An arginine with an aspartate on one side and aromatic rings close by is the most distinctive feature of this site. It belongs to the target, a Rieske domain-containing protein from Bacteria, shown here as what may be a single domain. Rieske domains typically hold an iron-sulfur cluster. The binder is a nanobody, and its loops CDR1, CDR2 and CDR3 supply most of the contacts. Every structure and every outcome below is computed; nothing has been measured at the bench.

Target sequence: MGARCSAAAVRWDAGASADVPERGRLVVDAGETSVGIFRIDGALHAYENRCAHAGGPICQGLMVPRVVELLDERRAIIGSAFDETDLNIACPWHGAEYSIRTGRHAGKPAIALRRIPVEEVGGRIYVIA
Starting nanobody: QVKLEESGGGLVQAGGSLRLSCAASGSISSIEYVGWFRQAPGKEREFVADISWKSGRPYYADSVKGRFTIYRDNYKNTVYLQMNSLKPEDTAVYYCNALTWTSPDDYWGQGTQVTVSS

Co-folded model of the target and the binder:
Amino acid sequence: MGARCSAAAVRWDAGASADVPERGRLVVDAGETSVGIFRIDGALHAYENRCAHAGGPICQGLMVPRVVELLDERRAIIGSAFDETDLNIACPWHGAEYSIRTGRHAGKPAIALRRIPVEEVGGRIYVIA
Amino acid sequence: QVKLEESGGGLVQAGGSLRLSCAASGSISSIEYVGWFRQAPGKEREFVADISWKSGRPYYADSVKGRFTIYRDNYKNTVYLQMNSLKPEDTAVYYCNALTWTSPDDYWGQGTQVTVSS
């Protein structure tokens, strides 16, 4: 549907492992596809740099902890906190947030960034796009 | 390809417990996360919990934290969702989901019904 039917995926050398430190990112071109690469909890995650909302450059957005609601004993909202265990990326155009580890929209997980397969071999990073 | 088969759904009274199982087969070495989504009639499918295949680290939706526990048997290719203190609002079809590092696509099970009666 979104991919070209006849085009084969290509393995692109995206750079050194050291270019993407923990909670870091790297944005590269893999042919016609702009790809953002993130490291979270030691693992690489890669996505097309195209927000599912309006197509903005999501992978250049702000990395933020997920916001959680604080509740009292009656379950009324009394404030907010940050969940450092699940980082989001916020689209610079309209602020839509997506989980960095899964690419899913923070509020509607059926909406997601296009996931790009990523490998780390011999100190190098490769994406398949 | 990854195939997912759910089991363990059923009918339970509010306050009760159920344990769901999701058995994974196929290209399991490529799995990053396995977890659960749920969909109640007339509602959008929502995230419940998942677990990192490599590290075993769990993640939960806010609505289930403290009541549900996700875990993996290290010797089996099976992920479990222990659901305690069940509420009528937990009634839904629960779908196992897997993400892999080798494919942009999600893998889904066929779903298992959980019904919580008041």

Residues are counted sequentially along each chain. The arginine is the target's Arg101. In the starting model the binder's Asp50 forms a salt bridge with it, while the binder's Tyr33 and Tyr59 lie against it. Two more target arginines, Arg104 and Arg115, face CDR3. At the other edge, the binder's Arg57 pairs with the target's Asp41 and hydrogen-bonds to the backbone of Thr85. The starting design is the first running best.

Asp50 sits in CDR2 of the binder. What happens in the mutant Asp50Ser?

Prediction: a large predicted loss, so the starting design remains the running best. Asp50 has a salt bridge with the target's Arg101; with Ser50 the model no longer settles on a trustworthy placement. A likely reason is charge: serine is polar but neutral, and cannot pair with an arginine as an acid does.

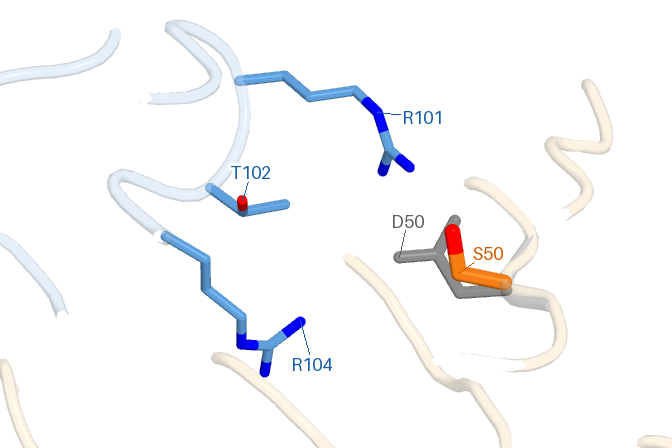
Asp50Ser laid onto the earlier design's pose, with the old side chain gray, the new one orange, and the target's Arg101, Thr102 and Arg104 blue. Dashes in these pictures mark polar contacts in a single prediction; the description keeps to bonds found in a majority of the models.

Ser52 is also in CDR2. What does the mutation Ser52Thr do?

Prediction: a large predicted loss, and the running best stands. Ser52 has no steady contact with the target, yet the threonine mutant has no reliable modelled pose. The contacts do not explain this result. It is a reminder that a residue can matter to a prediction without visibly touching the target.

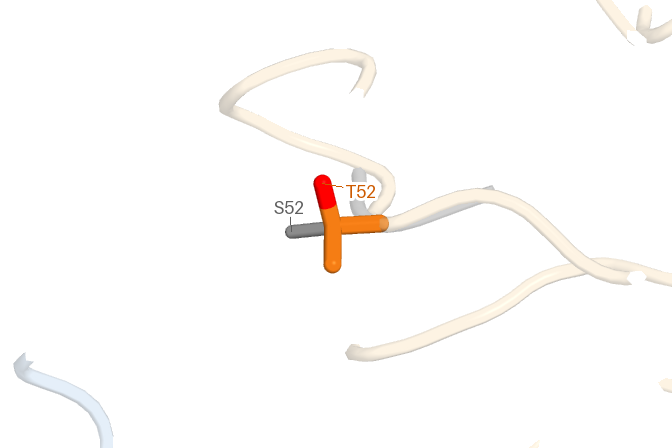
Ser52Thr in close-up, where no target residue is close enough to be drawn.

Tyr33, in CDR1, lies against the target's His45 and Arg101. How does Tyr33Asp compare with the running best?

Prediction: a large predicted loss; the mutant is not carried forward. The tyrosine's contacts give way to an uncertain placement. Aspartate could in principle attract Arg101, but it is small and has no aromatic ring, which probably leaves the surface Tyr33 covered poorly filled.

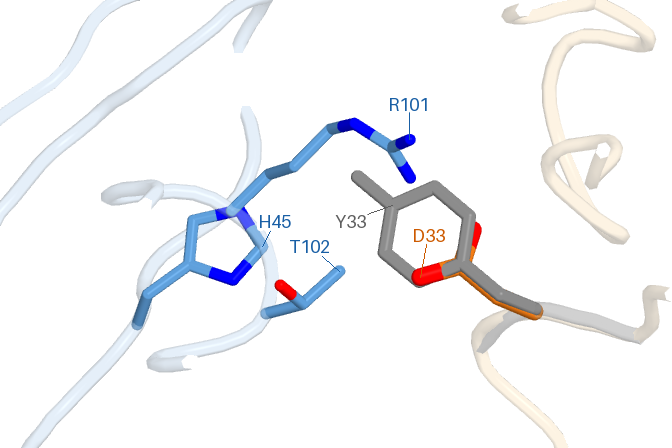
Tyr33Asp laid onto the earlier design's pose, with the target's His45, Arg101 and Thr102.

Pro104 is in CDR3, against the target's Arg115 and Pro117. What follows from Pro104Ser?

Prediction: a predicted gain, and this mutant becomes the running best. The proline's nonpolar contacts are replaced by a hydrogen bond from the Ser104 side chain to the backbone of Arg115. Serine's polarity plausibly accounts for the improvement, since proline's side chain cannot make such a bond.

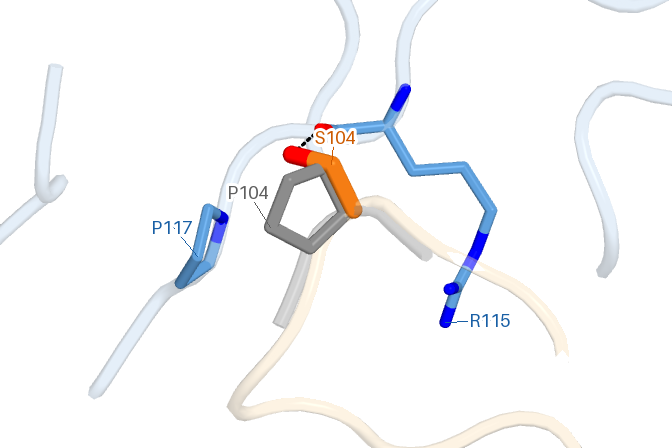
Pro104Ser in close-up, with the target's Arg115 and Pro117.

The next mutant joins a CDR2 mutation to a CDR3 one: Arg57Met/Ser103Glu. Does the pair help?

Prediction: a large predicted loss, so the Ser104 design stays in place. Arg57 has a salt bridge with the target's Asp41 and hydrogen bonds to Thr85, including its backbone; Ser103 offers a hydrogen bond from its own backbone to Arg115. Neither new residue has a dependable modelled contact. Methionine carries no charge to pair with Asp41, which may contribute, but the two mutations cannot be separated.

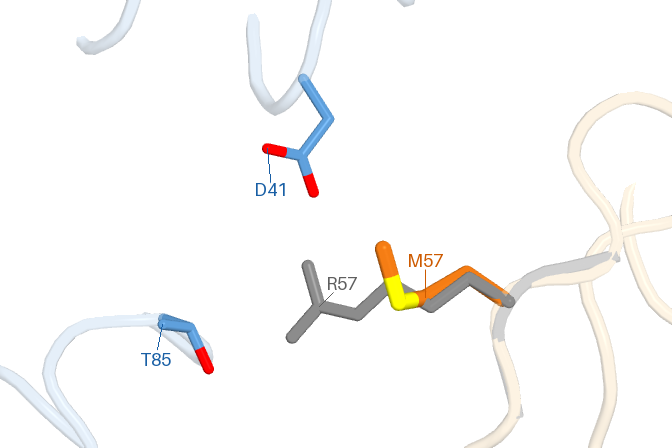
Arg57Met laid onto the earlier design's pose, with the target's Asp41 and Thr85.

Thr100 sits in the middle of CDR3. What does Thr100Tyr do?

Prediction: a large predicted loss, leaving the running best unchanged. Thr100 reaches the target's Arg115 through its backbone, a bond that does not depend directly on the side chain. Even so, the mutant's pose is unreliable. Tyrosine is much larger than threonine, and crowding is a possible cause.

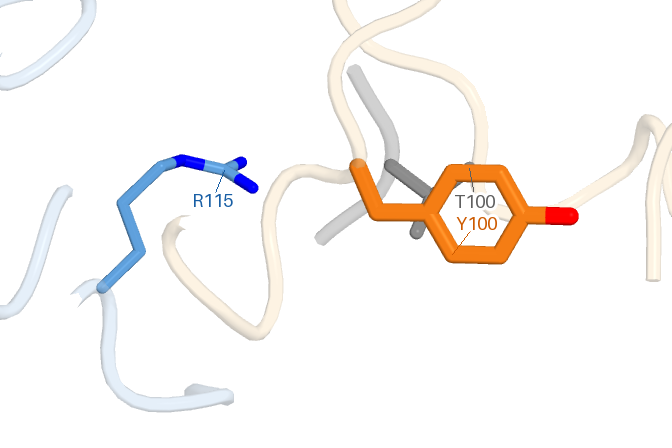
Thr100Tyr laid onto the earlier design's pose, with the target's Arg115.

Back in CDR1, Tyr33 now rests mainly on Arg101. What if it becomes arginine, in Tyr33Arg?

Prediction: a large predicted loss; tyrosine is kept. The contact with Arg101 is replaced by no placement the model trusts. The new side chain lacks a ring and brings a positive charge towards a positively charged target residue, so repulsion is a reasonable inference.

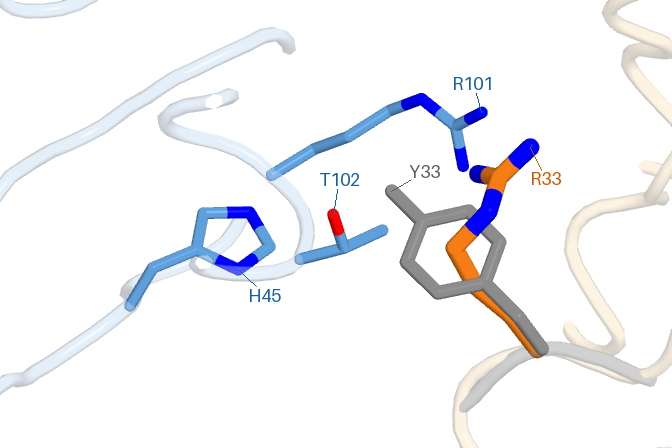
Tyr33Arg laid onto the earlier design's pose, with the target's His45, Arg101 and Thr102.

Ser104 is part of the running best. Can another polar residue stand in for it, as in Ser104Asn?

Prediction: a large predicted loss, and Ser104 stays. Serine's side chain hydrogen-bonds to the backbone of Arg115, whereas the asparagine mutant gives no pose to rely on. Asparagine is polar too, so polarity alone does not seem to be enough; its greater size may be the difficulty.

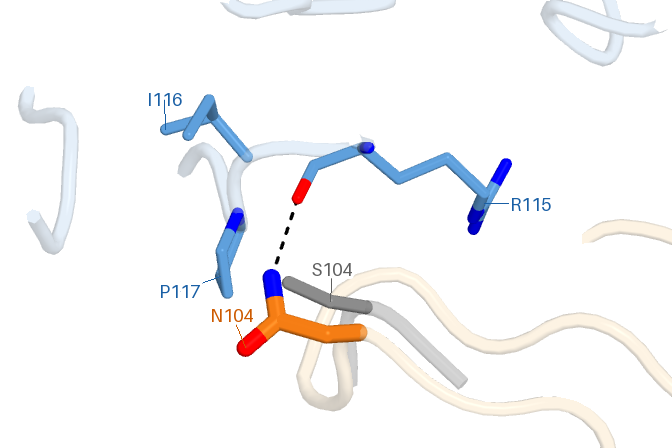
Ser104Asn in close-up, with the target's Arg115, Ile116 and Pro117.

Two CDR2 positions change together in Arg57Asn/Tyr59His. How does this mutant fare?

Prediction: a predicted loss, plain rather than large, and the running best holds. Arg57 gives up its salt bridge with Asp41 and its bonds to Thr85, and Asn57 keeps only marginal contact with Asp41. Tyr59 touches the target's Asp86 and Arg101; His59 retains only Arg101. The shorter, neutral asparagine probably cannot replace arginine's charge pairing, though the share of each mutation is unknown.

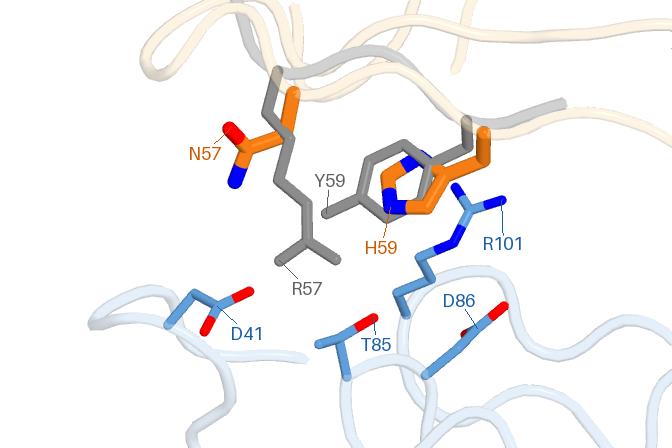
Arg57Asn/Tyr59His in close-up, with the target's Asp41, Thr85, Asp86 and Arg101.

Position 104 again: what does an aromatic residue do there, in Ser104Tyr?

Prediction: a large predicted loss, so serine remains. The bond from Ser104 to the backbone of Arg115 has no dependable successor. Tyrosine has a hydroxyl group, as serine does, but on a far bulkier side chain, which again suggests that size is the problem.

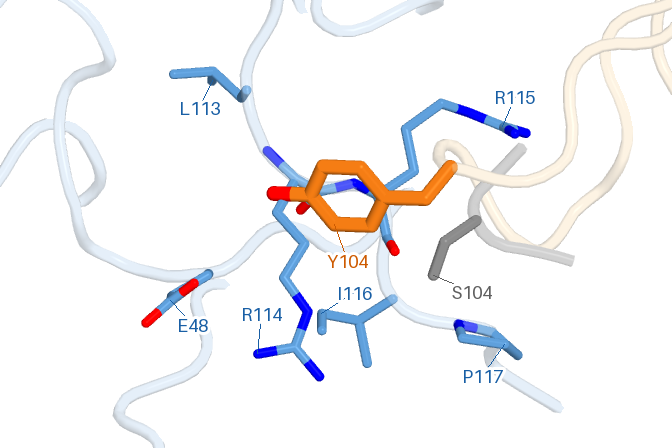
Ser104Tyr laid onto the earlier design's pose, with the target's Glu48, Leu113, Arg114, Arg115, Ile116 and Pro117.

Both of the binder's main partners for Arg101 change in Tyr33Asn/Asp50Leu. What is the effect?

Prediction: a large predicted loss, and neither mutation is retained. Before, Tyr33 lies on Arg101 and Asp50 forms its salt bridge with it; afterwards neither contact is reliably modelled. The pair removes an aromatic ring and a negative charge at once, which fits the result without showing which removal costs more.

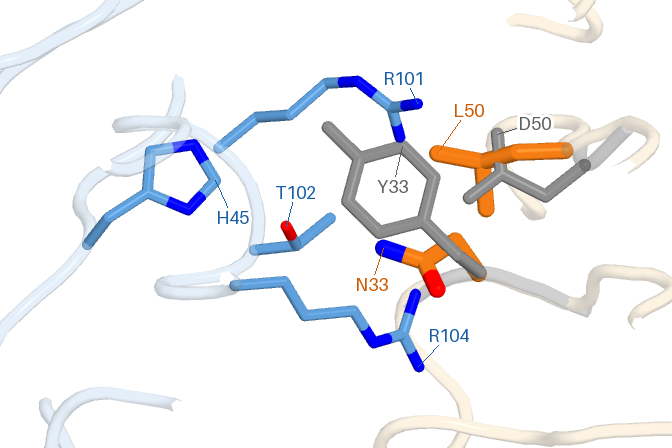
Tyr33Asn/Asp50Leu laid onto the earlier design's pose, with the target's His45, Arg101, Thr102 and Arg104.

Tyr59, in CDR2, touches Asp86 and Arg101. What happens when one aromatic residue replaces another, in Tyr59Trp?

Prediction: a predicted gain, and the Trp59 mutant is the new running best. Trp59 keeps its contact with Arg101, while the one with Asp86 is no longer listed. The contact list therefore does not explain the improvement; tryptophan's larger aromatic surface against Arg101 is only a possible reason.

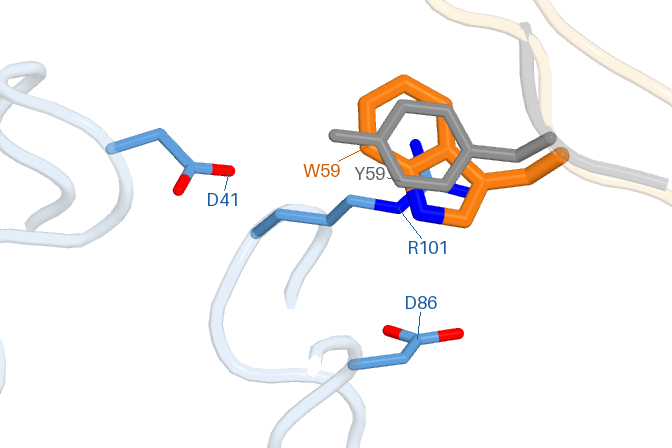
Tyr59Trp in close-up, with the target's Asp41, Asp86 and Arg101.

The next mutant restores tyrosine in CDR2 and alters CDR3: Trp59Tyr/Asp105Gly. Where does it rank?

Prediction: a large predicted loss, so Trp59 and Asp105 both stay. Trp59 loses its modelled hold on Arg101, and the hydrogen bond from the backbone of Asp105 to Arg115 is no longer reliable. Trp59Tyr alone would merely recreate the previous running best, a plain step down, so Asp105Gly probably adds to the damage. The contacts do not show how, since glycine has a backbone too.

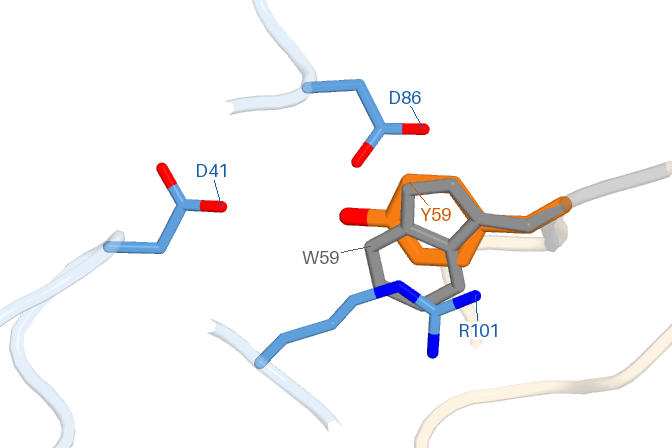
Trp59Tyr laid onto the earlier design's pose, with the target's Asp41, Asp86 and Arg101.

CDR1 and CDR3 change together in Glu32Gln/Trp101Ser. What is the result?

Prediction: a predicted gain, and the double mutant becomes the running best. Glu32's hydrogen bond to the target's His45 is exchanged for one from Gln32 to the backbone of Leu44. Trp101 has only slight contact with Pro117 and Val118, whereas Ser101 forms a backbone-to-backbone hydrogen bond with Val118. Elsewhere, Tyr33 gains a hydrogen bond to His45, and the binder's Arg67 is no longer close to the like-charged Arg75 of the target. These added polar contacts may explain the gain, but it cannot be assigned to either mutation.

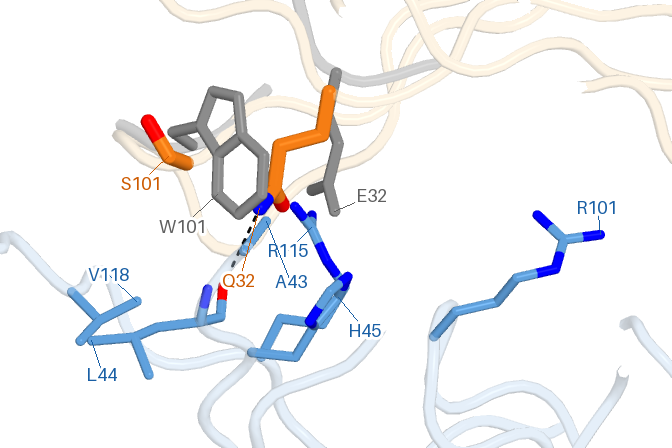
Glu32Gln/Trp101Ser in close-up, with the target's Ala43, Leu44, His45, Arg101, Arg115 and Val118.

Could larger aromatic residues serve in CDR2 and CDR3, as in Asp50Trp/Leu99Phe?

Prediction: a large predicted loss; the running best is unchanged. Asp50's salt bridge with Arg101 disappears, as do Leu99's contacts with Thr102, Arg104 and Arg115, and no trustworthy pose replaces them. Tryptophan lacks the negative charge that pairs with Arg101, a likely contributor, while the effect of Leu99Phe on its own remains unknown.

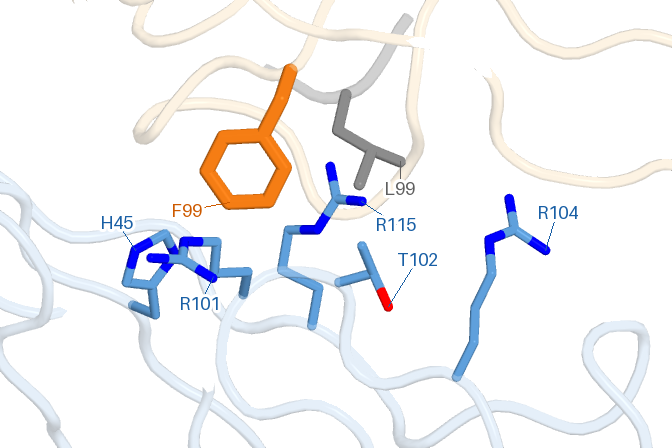
Leu99Phe in close-up, with the target's His45, Arg101, Thr102, Arg104 and Arg115.

What if Tyr33 keeps its ring and loses only its hydroxyl group, in Tyr33Phe?

Prediction: a predicted loss, though not a large one, and tyrosine stays. Phe33 lies against His45, Arg101 and Thr102, so it touches plenty of the target, but the hydrogen bond to His45 is gone. That missing polar group is the likely reason.

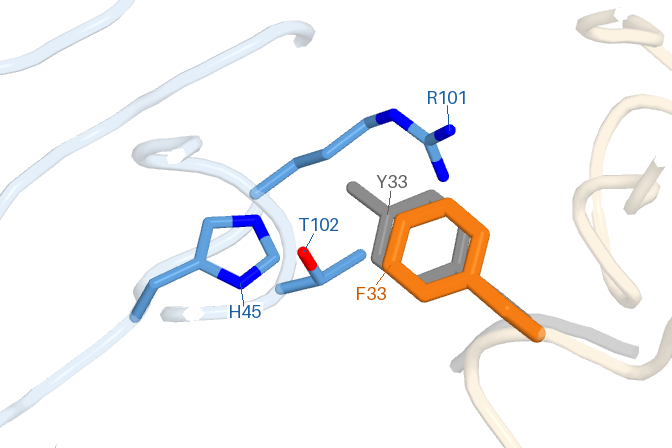
Tyr33Phe in close-up, with the target's His45, Arg101 and Thr102.

Finally for position 104, does tryptophan improve on serine, in Ser104Trp?

Prediction: a large predicted loss, and Ser104 remains in the running best. This time the new side chain has modelled contacts, with the target's Ala9, Pro117 and Ile128, but the hydrogen bond to the backbone of Arg115 is lost. The added nonpolar contact apparently does not compensate, and the side chain's bulk may again be unfavorable.

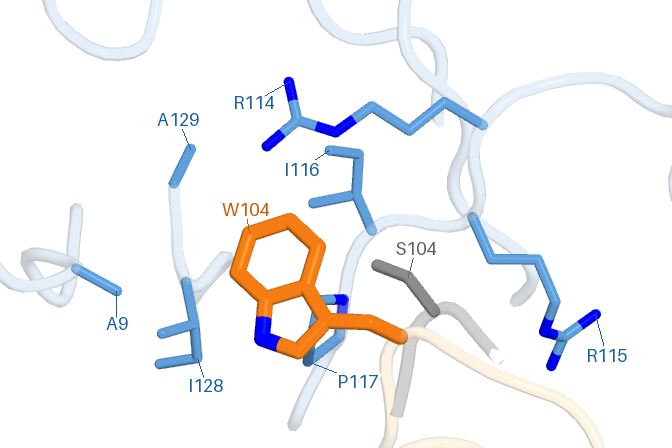
Ser104Trp in close-up, with the target's Ala9, Arg114, Arg115, Ile116, Pro117, Ile128 and Ala129.

The overall best is therefore the running best that carries Pro104Ser, Tyr59Trp and Glu32Gln/Trp101Ser. Against the starting design it shows a large predicted gain, with a confidently modelled interface.

Final nanobody: QVKLEESGGGLVQAGGSLRLSCAASGSISSIQYVGWFRQAPGKEREFVADISWKSGRPWYADSVKGRFTIYRDNYKNTVYLQMNSLKPEDTAVYYCNALTSTSSDDYWGQGTQVTVSS

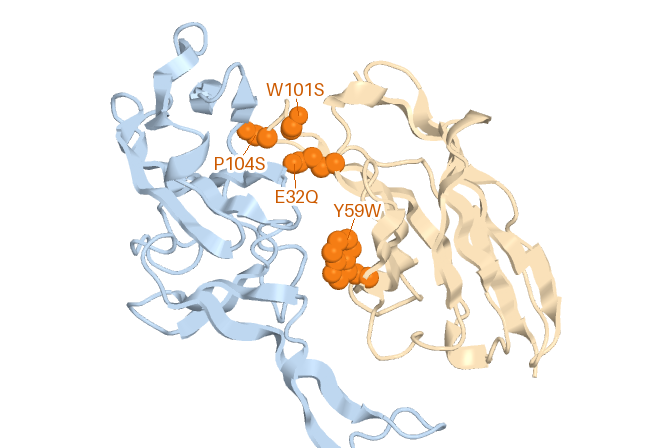
The whole final complex, with the target pale blue, the binder pale orange, and the side chains that differ from the start as orange spheres.

What does this target want from a binder? The predictions favor a negative charge at position 50 to meet Arg101: every mutant without it shows a large loss, though only Asp50Ser tests the position alone. They favor tyrosine at 33, where both the ring and the hydroxyl group appear useful, and tryptophan at 59, for reasons the contacts leave open. At 104 they favor a small polar side chain that reaches the backbone of Arg115; proline ranks lower, and asparagine, tyrosine and tryptophan far lower. Arginine at 57 suits Asp41 and Thr85, but its replacements were tried only alongside other mutations, so its own weight is uncertain. The same caution covers glutamine at 32 and serine at 101, which arrived together. Leu99 against Thr102, Arg104 and Arg115, and Asp106 paired with Arg104, look worth keeping, although neither was tested alone. What to avoid is a positive charge facing Arg101, bulk at 100 or 104, and the assumption that a quiet residue such as Ser52 is free to change.